How can a binder grip a surface where oily side chains sit among charges of both signs? That is the problem posed by this patch of helices and loops on uteroglobin from bats (Microchiroptera). Covering nonpolar groups is generally favorable, but any polar group buried alongside them needs a partner to replace the water it loses.

The target sequence is: MKLALSLLLVTLALCCSDANAKTCPALQNEARAFLLDIKPLFHSILKTFPAPEPAYHSTMAVKYCVDRMSFSNRHKIYDVVEAIVDKCNE

The starting binder, a nanobody, is: QVQLQESGGGLVQPGGSLRLSCAASGSDSRIYSAGWYRQAPGKQRELVAAINADGSPIYADSVKGRFTISRDNAKNTVYLQMNSLKPEDTAVYYCTAAIVNEAGEYWGQGTQVTVSS

Computed backbone of the complex, before any changes:
């Protein structure tokens, strides 16, 4: 379970290292929904990105694991994401 | 302890309307995001509508234009206004929510909606 969450965080970090970080508000909203929203709201955002069906299924499986954390801990993780994005946009 | 309580179900004729309510109760039981699912006998549970923290909704295609999800944060309550009801809307409707400071998603017991002439 830690590996799946780590893979998502690495993916988010790679997106933030893009030279055009200001064009990632859709990915920031996806991270918020991944961490904080109920599953159908996250799923609707996820489906706006073209991907093979197995990728959607795998990502939703990770979301099930993420939701076992308390909301408070998930929100702390999102605060770190937000801080990283803010630094990249300076 | 956080509990979700659905209300507003019942028997209604085709073309009629019902308003479902889902109230969260308990100490510090604030709803972050919420949704409604339904399950007809012998069928899989399906999403009906969901609403995020800023009030932005999503709907299943089968209910778009007929159902409206809304929330009242002061009452810690989510509503589903169901208009132009059809017999195929007959199901048990379940509320689900992510609650601030809680793990997982909470579910209510369900409320029966029956559309029959």
């Amino acid at each position: 379970m830690k590996l799946a969450l780590s893979l998502l965080l690495v993916t988010l970090a790679l997106c933030c290292s893009d030279a055009n970080a200001k064009t990632c508000p859709a990915l920031q909203n996806e991270a918020r929904a991944f961490l904080l929203d109920i599953k159908p709201l996250f799923h609707s955002i996820l489906k706006t990105f073209p991907a093979p069906e197995p990728a959607y299924h795998s990502t939703m499986a990770v979301k099930y694991c993420v939701d076992r954390m308390s909301f408070s801990n998930r929100h702390k993780i999102y605060d770190v994401v937000e801080a990283i994005v803010d630094k990249c946009n300076e | 302890q956080v509990q979700l309580q659905e209300s507003g179900g019942g028997l209604v004729q085709p073309g009629g309307s019902l308003r479902l309510s889902c109230a969260a109760s308990g100490s510090d039981s604030r709803i972050y995001s919420a949704g409604w699912y339904r399950q007809a006998p012998g069928k899989q549970r399906e999403l009906v509508a969901a609403i995020n923290a800023d009030g932005s909704p999503i709907y299943a295609d089968s209910v778009k234009g007929r159902f409206t999800i809304s929330r009242d944060n002061a009452k810690n309550t989510v509503y589903l206004q169901m208009n132009s009801l059809k017999p195929e809307d007959t199901a048990v409707y379940y509320c689900t929510a992510a609650i601030v400071n809680e793990a997982g998603e909470y579910w209510g017991q369900g409320t029966q909606v029956t559309v029959s002439s």

Every structure and outcome described here comes from computational prediction rather than measurement. Residues are numbered sequentially along each chain, not by an antibody scheme.

At the start, the binder's Tyr32 and Ser33 in CDR1, the first binding loop, meet the target around Asp37 and Ile38. The framework and CDR2 cover target Pro40, Leu41 and Ser44, while CDR3 reaches target Ile38, Lys39, Asp67 and Phe71. Each trial mutates the parent, the best binder so far, and is judged against it. Mutations are carried forward only if the design improves.

What happens when p.Glu102Gly removes a charged side chain from CDR3? The modelled interface improves, and this design becomes the parent. Binder residue 102 forms a backbone-to-backbone hydrogen bond with target Phe71 both before and after. That bond needs no side chain, and glycine's flexibility may help the loop settle, although the contacts show no difference.

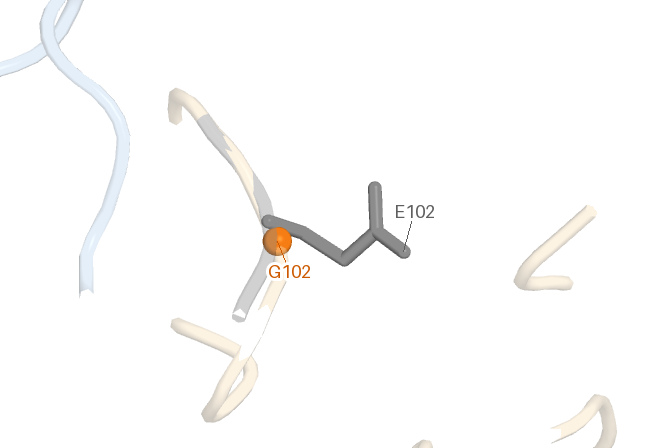
The p.Glu102Gly site is shown with the old side chain in gray and the new residue in orange; target residues, blue in other close-ups, are too distant to be drawn. These views use one predicted model apiece and draw its polar contacts as dashes; only those that persist from model to model count as bonds in the text.

How does the parent take p.Ile58Asp, p.Gly102Leu and p.Gly104Leu together? The result is a far poorer predicted binder that cannot be reliably placed on the target. In the parent, Ile58 rests against target Leu41 and Ser44, and the glycines bond to the backbone of target Phe71 and Asp67. Leucines could crowd those close approaches, and aspartate suits an oily neighbor poorly, but the effects cannot be separated.

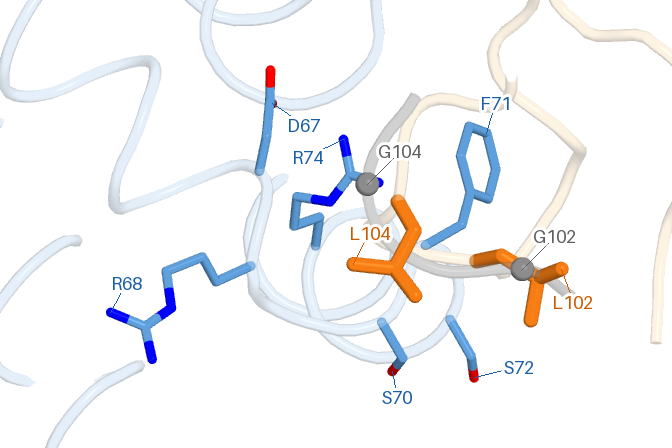
Mutations p.Gly104Leu and p.Gly102Leu are laid onto the parent's pose near target Asp67, Phe71 and Arg74.

What do p.Ser33Asn and p.Ala34Gly do in CDR1? The modelled interface deteriorates. Binder Asn33 keeps the hydrogen bonds that the parent's serine makes to target Asp37 and the Ile38 backbone, and adds contact with Ile38 and Leu41. Binder residue 34 only grazes the target either way. Target Asp37 gains a hydrogen bond from binder Asn52 but loses its contact with binder Tyr32, so local crowding or a looser loop may be responsible.

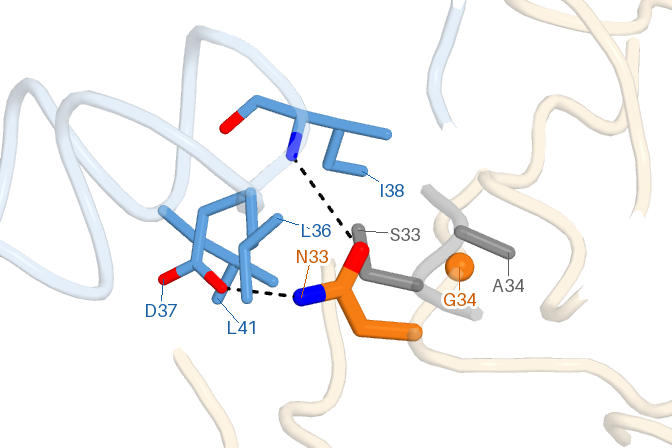
Mutations p.Ser33Asn and p.Ala34Gly appear beside target Leu36, Asp37, Ile38 and Leu41.

What comes of pairing p.Asn52Ser with p.Val100Tyr? This is a better predicted binder, and both mutations enter the parent. Binder Tyr100 lies against target Phe71 as valine did, while Ser52 only brushes the target Leu41 that asparagine leaned on. An aromatic ring may suit the phenylalanine, or the smaller serine may ease the fit; either could account for the gain.

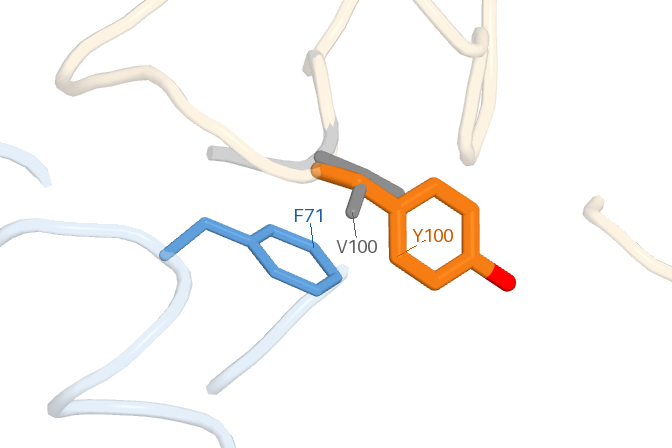
Mutation p.Val100Tyr is shown with target Phe71.

Suppose p.Ser56Asn accompanies two reversions, p.Tyr100Val and p.Gly102Glu: what follows? The modelled interface deteriorates sharply. Binder Asn56 scarcely reaches target Leu41, Val100 still meets target Phe71, and Glu102 keeps its backbone bond while adding another to target Arg74. These contacts do not explain the loss, though it agrees with the earlier trials that introduced Gly102 and Tyr100.

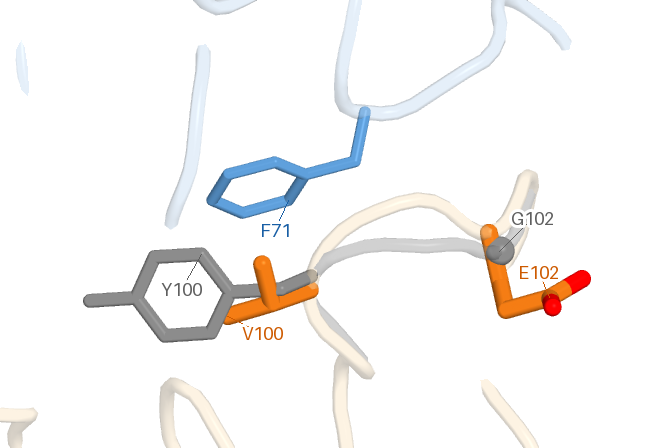
Mutations p.Gly102Glu and p.Tyr100Val are shown with target Phe71.

How do the side chains introduced by p.Ala50Ile, p.Thr96Val and p.Ile99Tyr fare? They give a much poorer predicted binder. Binder Ile50 reaches target Ile45 as well as Leu41, Val96 meets target Ile38 and Leu41, and residue 99 stays marginal. The pose shifts, however. Binder Tyr37 gains hydrogen bonds, but Tyr32 loses its bond to target Arg32 and Ser33 its bond to the target Ile38 backbone. The new contacts seem to come at CDR1's expense.

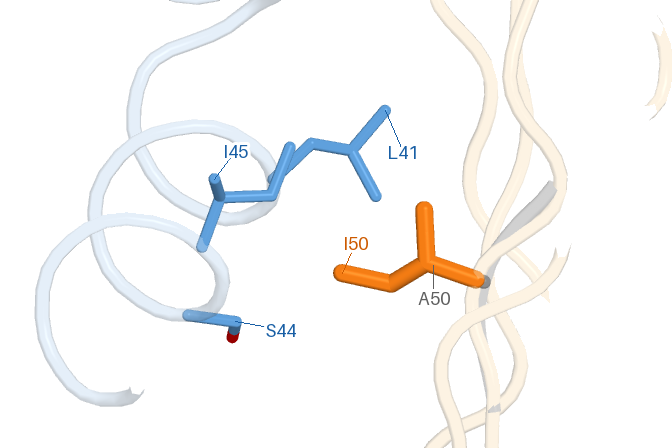
Mutation p.Ala50Ile appears near target Leu41, Ser44 and Ile45, with the parent laid onto the new pose.

What if p.Ser33Phe, p.Ser52Trp and p.Gly104Tyr turn small residues into aromatic ones? The modelled interface deteriorates badly, leaving no trustworthy pose. Phenylalanine cannot supply the side-chain hydrogen bonding of binder Ser33, and tyrosine may obstruct the approach of binder Gly104 to target Asp67. Without a pose, both explanations remain inferences.

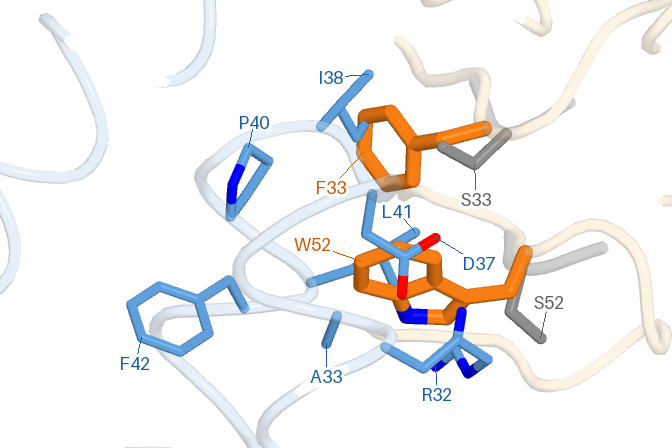
Mutations p.Ser33Phe and p.Ser52Trp are overlaid on the parent's pose beside target Arg32, Asp37, Ile38 and Leu41.

Where do p.Gly35Met, p.Thr96Asn and p.Tyr100Asp lead? They produce a far poorer predicted binder whose position is uncertain. The parent's Gly35 and Thr96 just skim target Ile38, which need not mean there is room to spare. Aspartate also replaces the ring beside target Phe71 with a charge, plausibly a further cost.

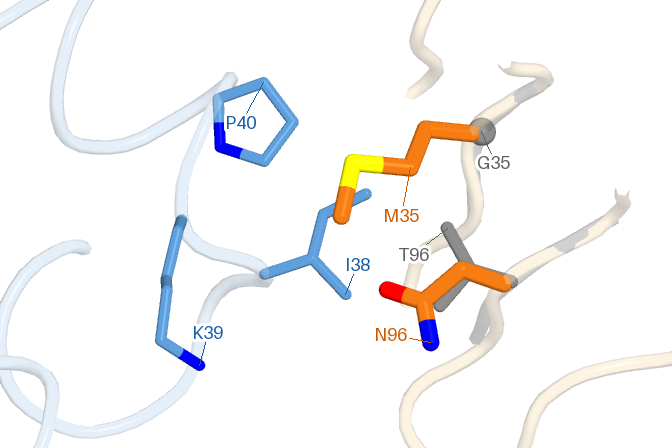
Mutations p.Gly35Met and p.Thr96Asn are placed on the parent's pose near target Ile38, Lys39 and Pro40.

What is the effect of p.Ser33Asp with p.Gly104Val? The modelled interface deteriorates greatly. Binder Asp33 still bonds to the target Ile38 backbone, but sets a negative charge beside target Asp37, where serine offered a hydrogen bond. Binder Val104 touches target Asp67 without glycine's backbone bond, and Tyr32 loses contact with target Asp37. Charge repulsion and lost bonds are both likely penalties.

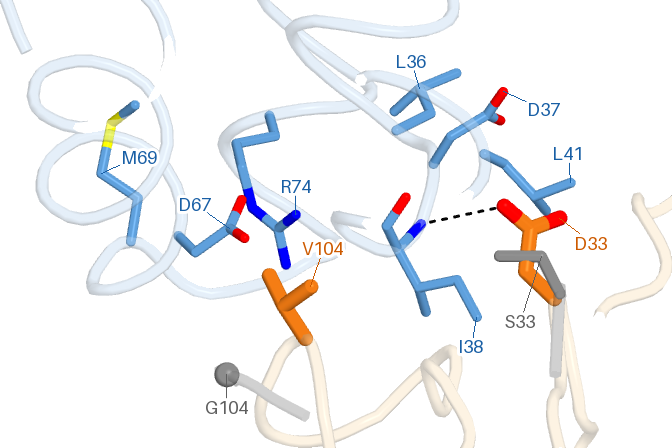
Mutations p.Ser33Asp and p.Gly104Val appear with target residues including Asp37, Ile38 and Asp67.

How does the design respond to p.Tyr32Glu, p.Ile58Tyr and p.Ala98Ile? It becomes a much poorer predicted binder. Binder Glu32 retains contact with target Phe71 but gives up tyrosine's bond to Arg32 and its contact with Leu36 and Asp37. Binder Ser33 also loses its bond to target Asp37. Binder Tyr58 keeps the same neighbors, Ile98 adds packing and Ser52 gains hydrogen bonds, apparently without making up for the losses in CDR1.

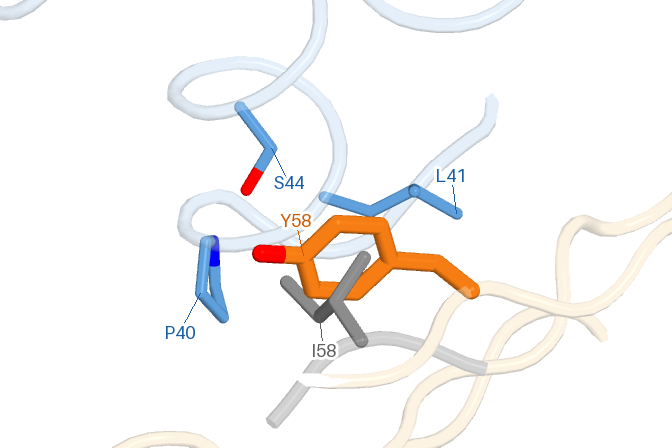
Mutation p.Ile58Tyr is shown beside target Pro40, Leu41 and Ser44.

What does lengthening an acidic side chain with p.Asp54Glu do? The modelled interface is essentially unchanged, so the parent stays. Neither residue makes lasting contact with the target, and the charge is conserved.

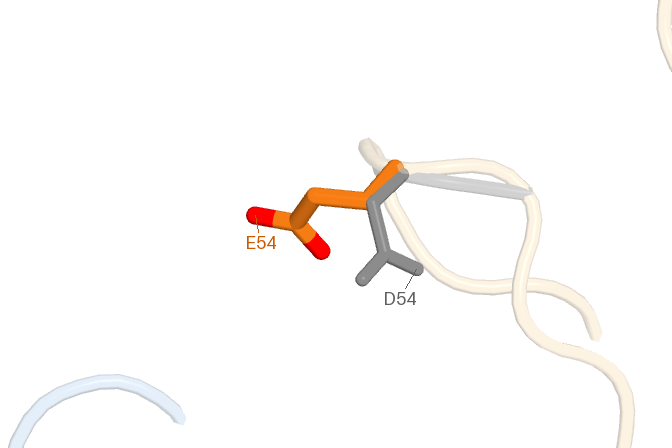
Mutation p.Asp54Glu is shown with no target residue near enough to draw.

And what of exchanging an acid for a ring with p.Glu105Tyr? The variant is a far poorer predicted binder. Binder Tyr105 bonds to target Asp67 and the backbone of Asp37, Ile38 and Lys39, and removes a like-charge pairing with Asp67. Yet it forfeits glutamate's salt bridge to target Lys39. Because this mutation stands alone, it suggests that the charge pair is worth more here than the added hydrogen bonds.

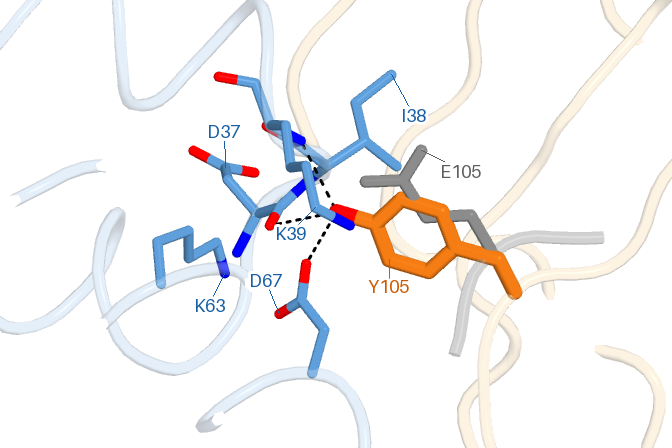
Mutation p.Glu105Tyr appears among target Asp37, Ile38, Lys39, Lys63 and Asp67.

What results from combining p.Ser33Trp, p.Gly35Ile and p.Ala50Trp? The modelled interface deteriorates severely, and no dependable arrangement emerges. The parent's small residues at these positions face target Asp37, Ile38 and Leu41. They probably leave room for that stretch of the target, which the added bulk would take away.

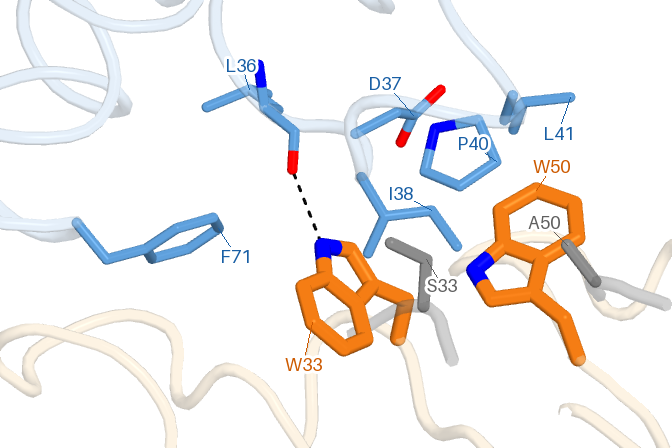
Mutations p.Ser33Trp and p.Ala50Trp are shown with target residues including Asp37, Ile38, Pro40 and Leu41.

How do p.Asp54Glu, p.Ile58Leu and p.Asn101Gly behave as a set? They make a better predicted binder, and all three pass into the parent. Binder Leu58 meets target Leu41 and Ser44 just as isoleucine did, while residues 54 and 101 have no persistent target contact. Since p.Asp54Glu alone was neutral, leucine's shape or glycine's flexibility seems the likelier cause, but the contacts cannot decide.

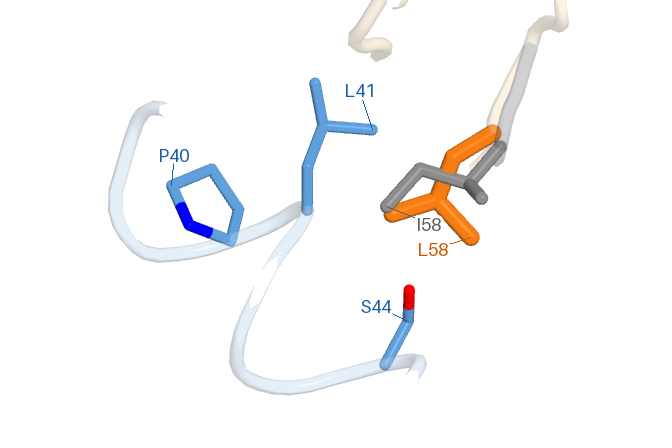
Mutation p.Ile58Leu appears beside target Pro40, Leu41 and Ser44.

What happens with p.Tyr32Gln, p.Ser33Asn and p.Ala98Trp? The modelled interface deteriorates steeply, with no reliable placement of the binder. Glutamine removes the ring that lay against target Leu36, Asp37 and Phe71, and tryptophan may be too large where alanine just reached target Leu36 and Ile38. Binder Asn33 featured in an earlier setback, but its own share is unknown.

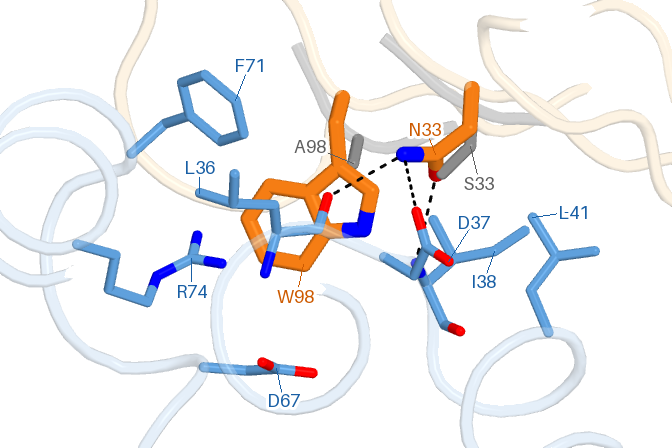
Mutations p.Ser33Asn and p.Ala98Trp are shown with target residues including Leu36, Asp37, Ile38 and Phe71.

How does CDR2 take p.Ile51Tyr and p.Ser52Trp? This design is a poorer predicted binder. Binder residue 51 remains at the fringe of target Leu41, while Trp52 leans on target Arg32 instead of skimming Leu41 as serine did. Binder Leu58 loses its contact with target Leu41, perhaps a greater cost than the tryptophan repays.

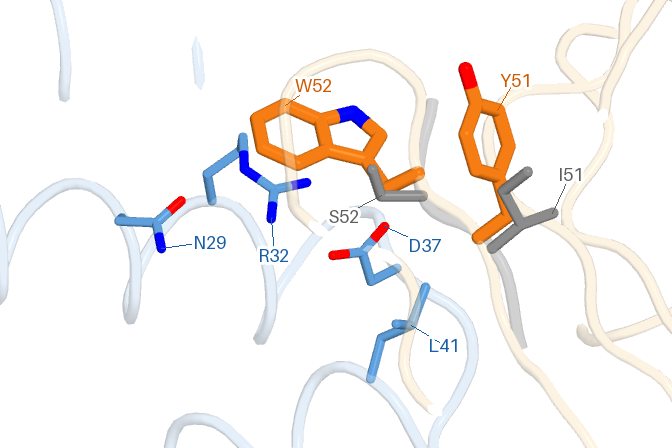
Mutations p.Ser52Trp and p.Ile51Tyr appear near target Asn29, Arg32, Asp37 and Leu41.

What does p.Ser33Phe do when its companion is p.Ile99Leu? The pair yields a far poorer predicted binder with no settled pose. Binder Ile99 hardly contacts target Phe71, and leucine is a mild substitute. Suspicion therefore falls on phenylalanine displacing serine's bonds to target Asp37 and Ile38, although that mutation is not tested alone.

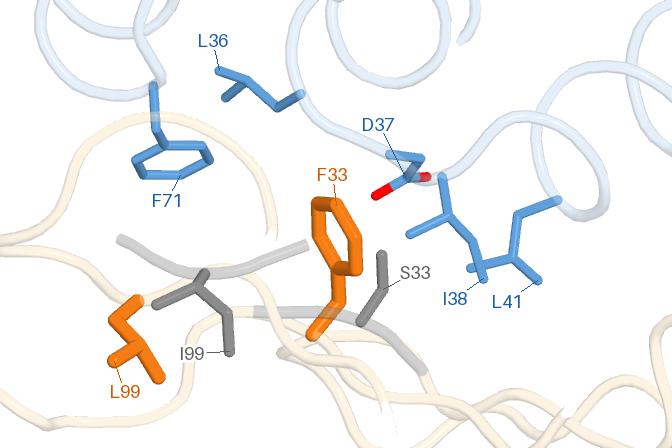
Mutations p.Ser33Phe and p.Ile99Leu are shown with target residues including Asp37, Ile38 and Phe71.

What follows from p.Ala97Ser and p.Tyr100Arg? The modelled interface holds about level, and the parent is retained. Binder residue 97 only grazes target Ile38 in either form, and Arg100 lies against target Phe71 as tyrosine did. Arginine's flat, positive tip can pair well with an aromatic ring, which may explain why it is tolerated.

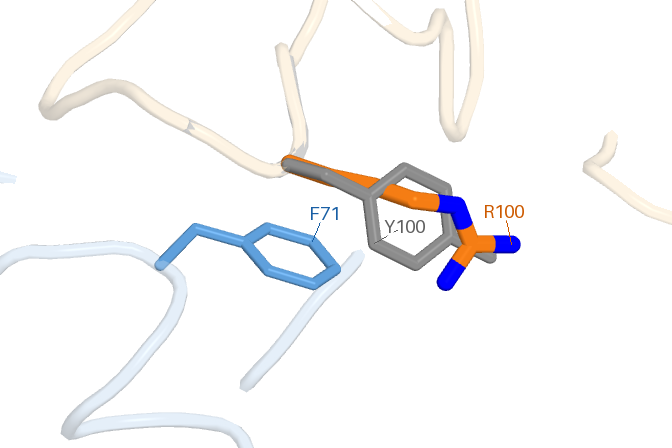
Mutation p.Tyr100Arg is shown with target Phe71.

The best design overall carries p.Asn52Ser, p.Asp54Glu, p.Ile58Leu, p.Val100Tyr, p.Asn101Gly and p.Glu102Gly. It is a far better predicted binder than the start, and its interface is modelled with confidence.

Its sequence is: QVQLQESGGGLVQPGGSLRLSCAASGSDSRIYSAGWYRQAPGKQRELVAAISAEGSPLYADSVKGRFTISRDNAKNTVYLQMNSLKPEDTAVYYCTAAIYGGAGEYWGQGTQVTVSS

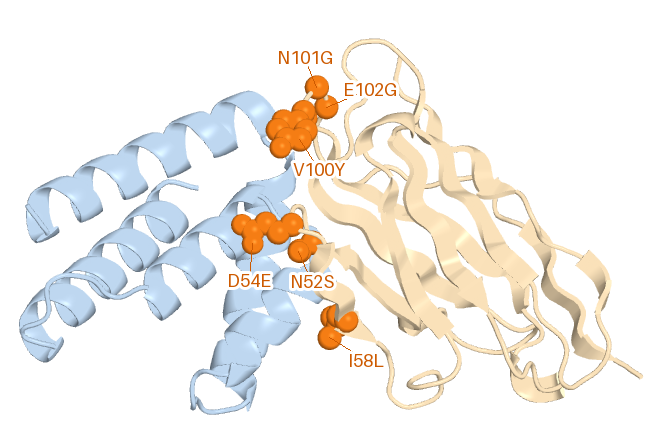
The whole final complex shows the target in pale blue and the binder in pale orange, with side chains that differ from the start as orange spheres.

So what does this target want from a binder? In CDR1, the predictions favor Tyr32, which bonds to target Arg32 while covering Leu36, Asp37 and Phe71, and a small, neutral Ser33 that bonds to target Asp37 and the Ile38 backbone. Binder Tyr37 and Leu47, never varied, cover target Pro40, while a compact Ala50 and an aliphatic Leu58 suit target Leu41.

In CDR3, they favor glycines at 102 and 104 for backbone bonds to target Phe71 and Asp67, tyrosine or arginine at 100 against target Phe71, and Glu105 for its salt bridge to target Lys39. They argue against an acid facing target Asp37 and against bulk at binder positions 33, 35, 50, 98 and 104, though that evidence comes from combined mutations. Across these predictions, preserving the close fit and its polar partnerships does better than adding contacts.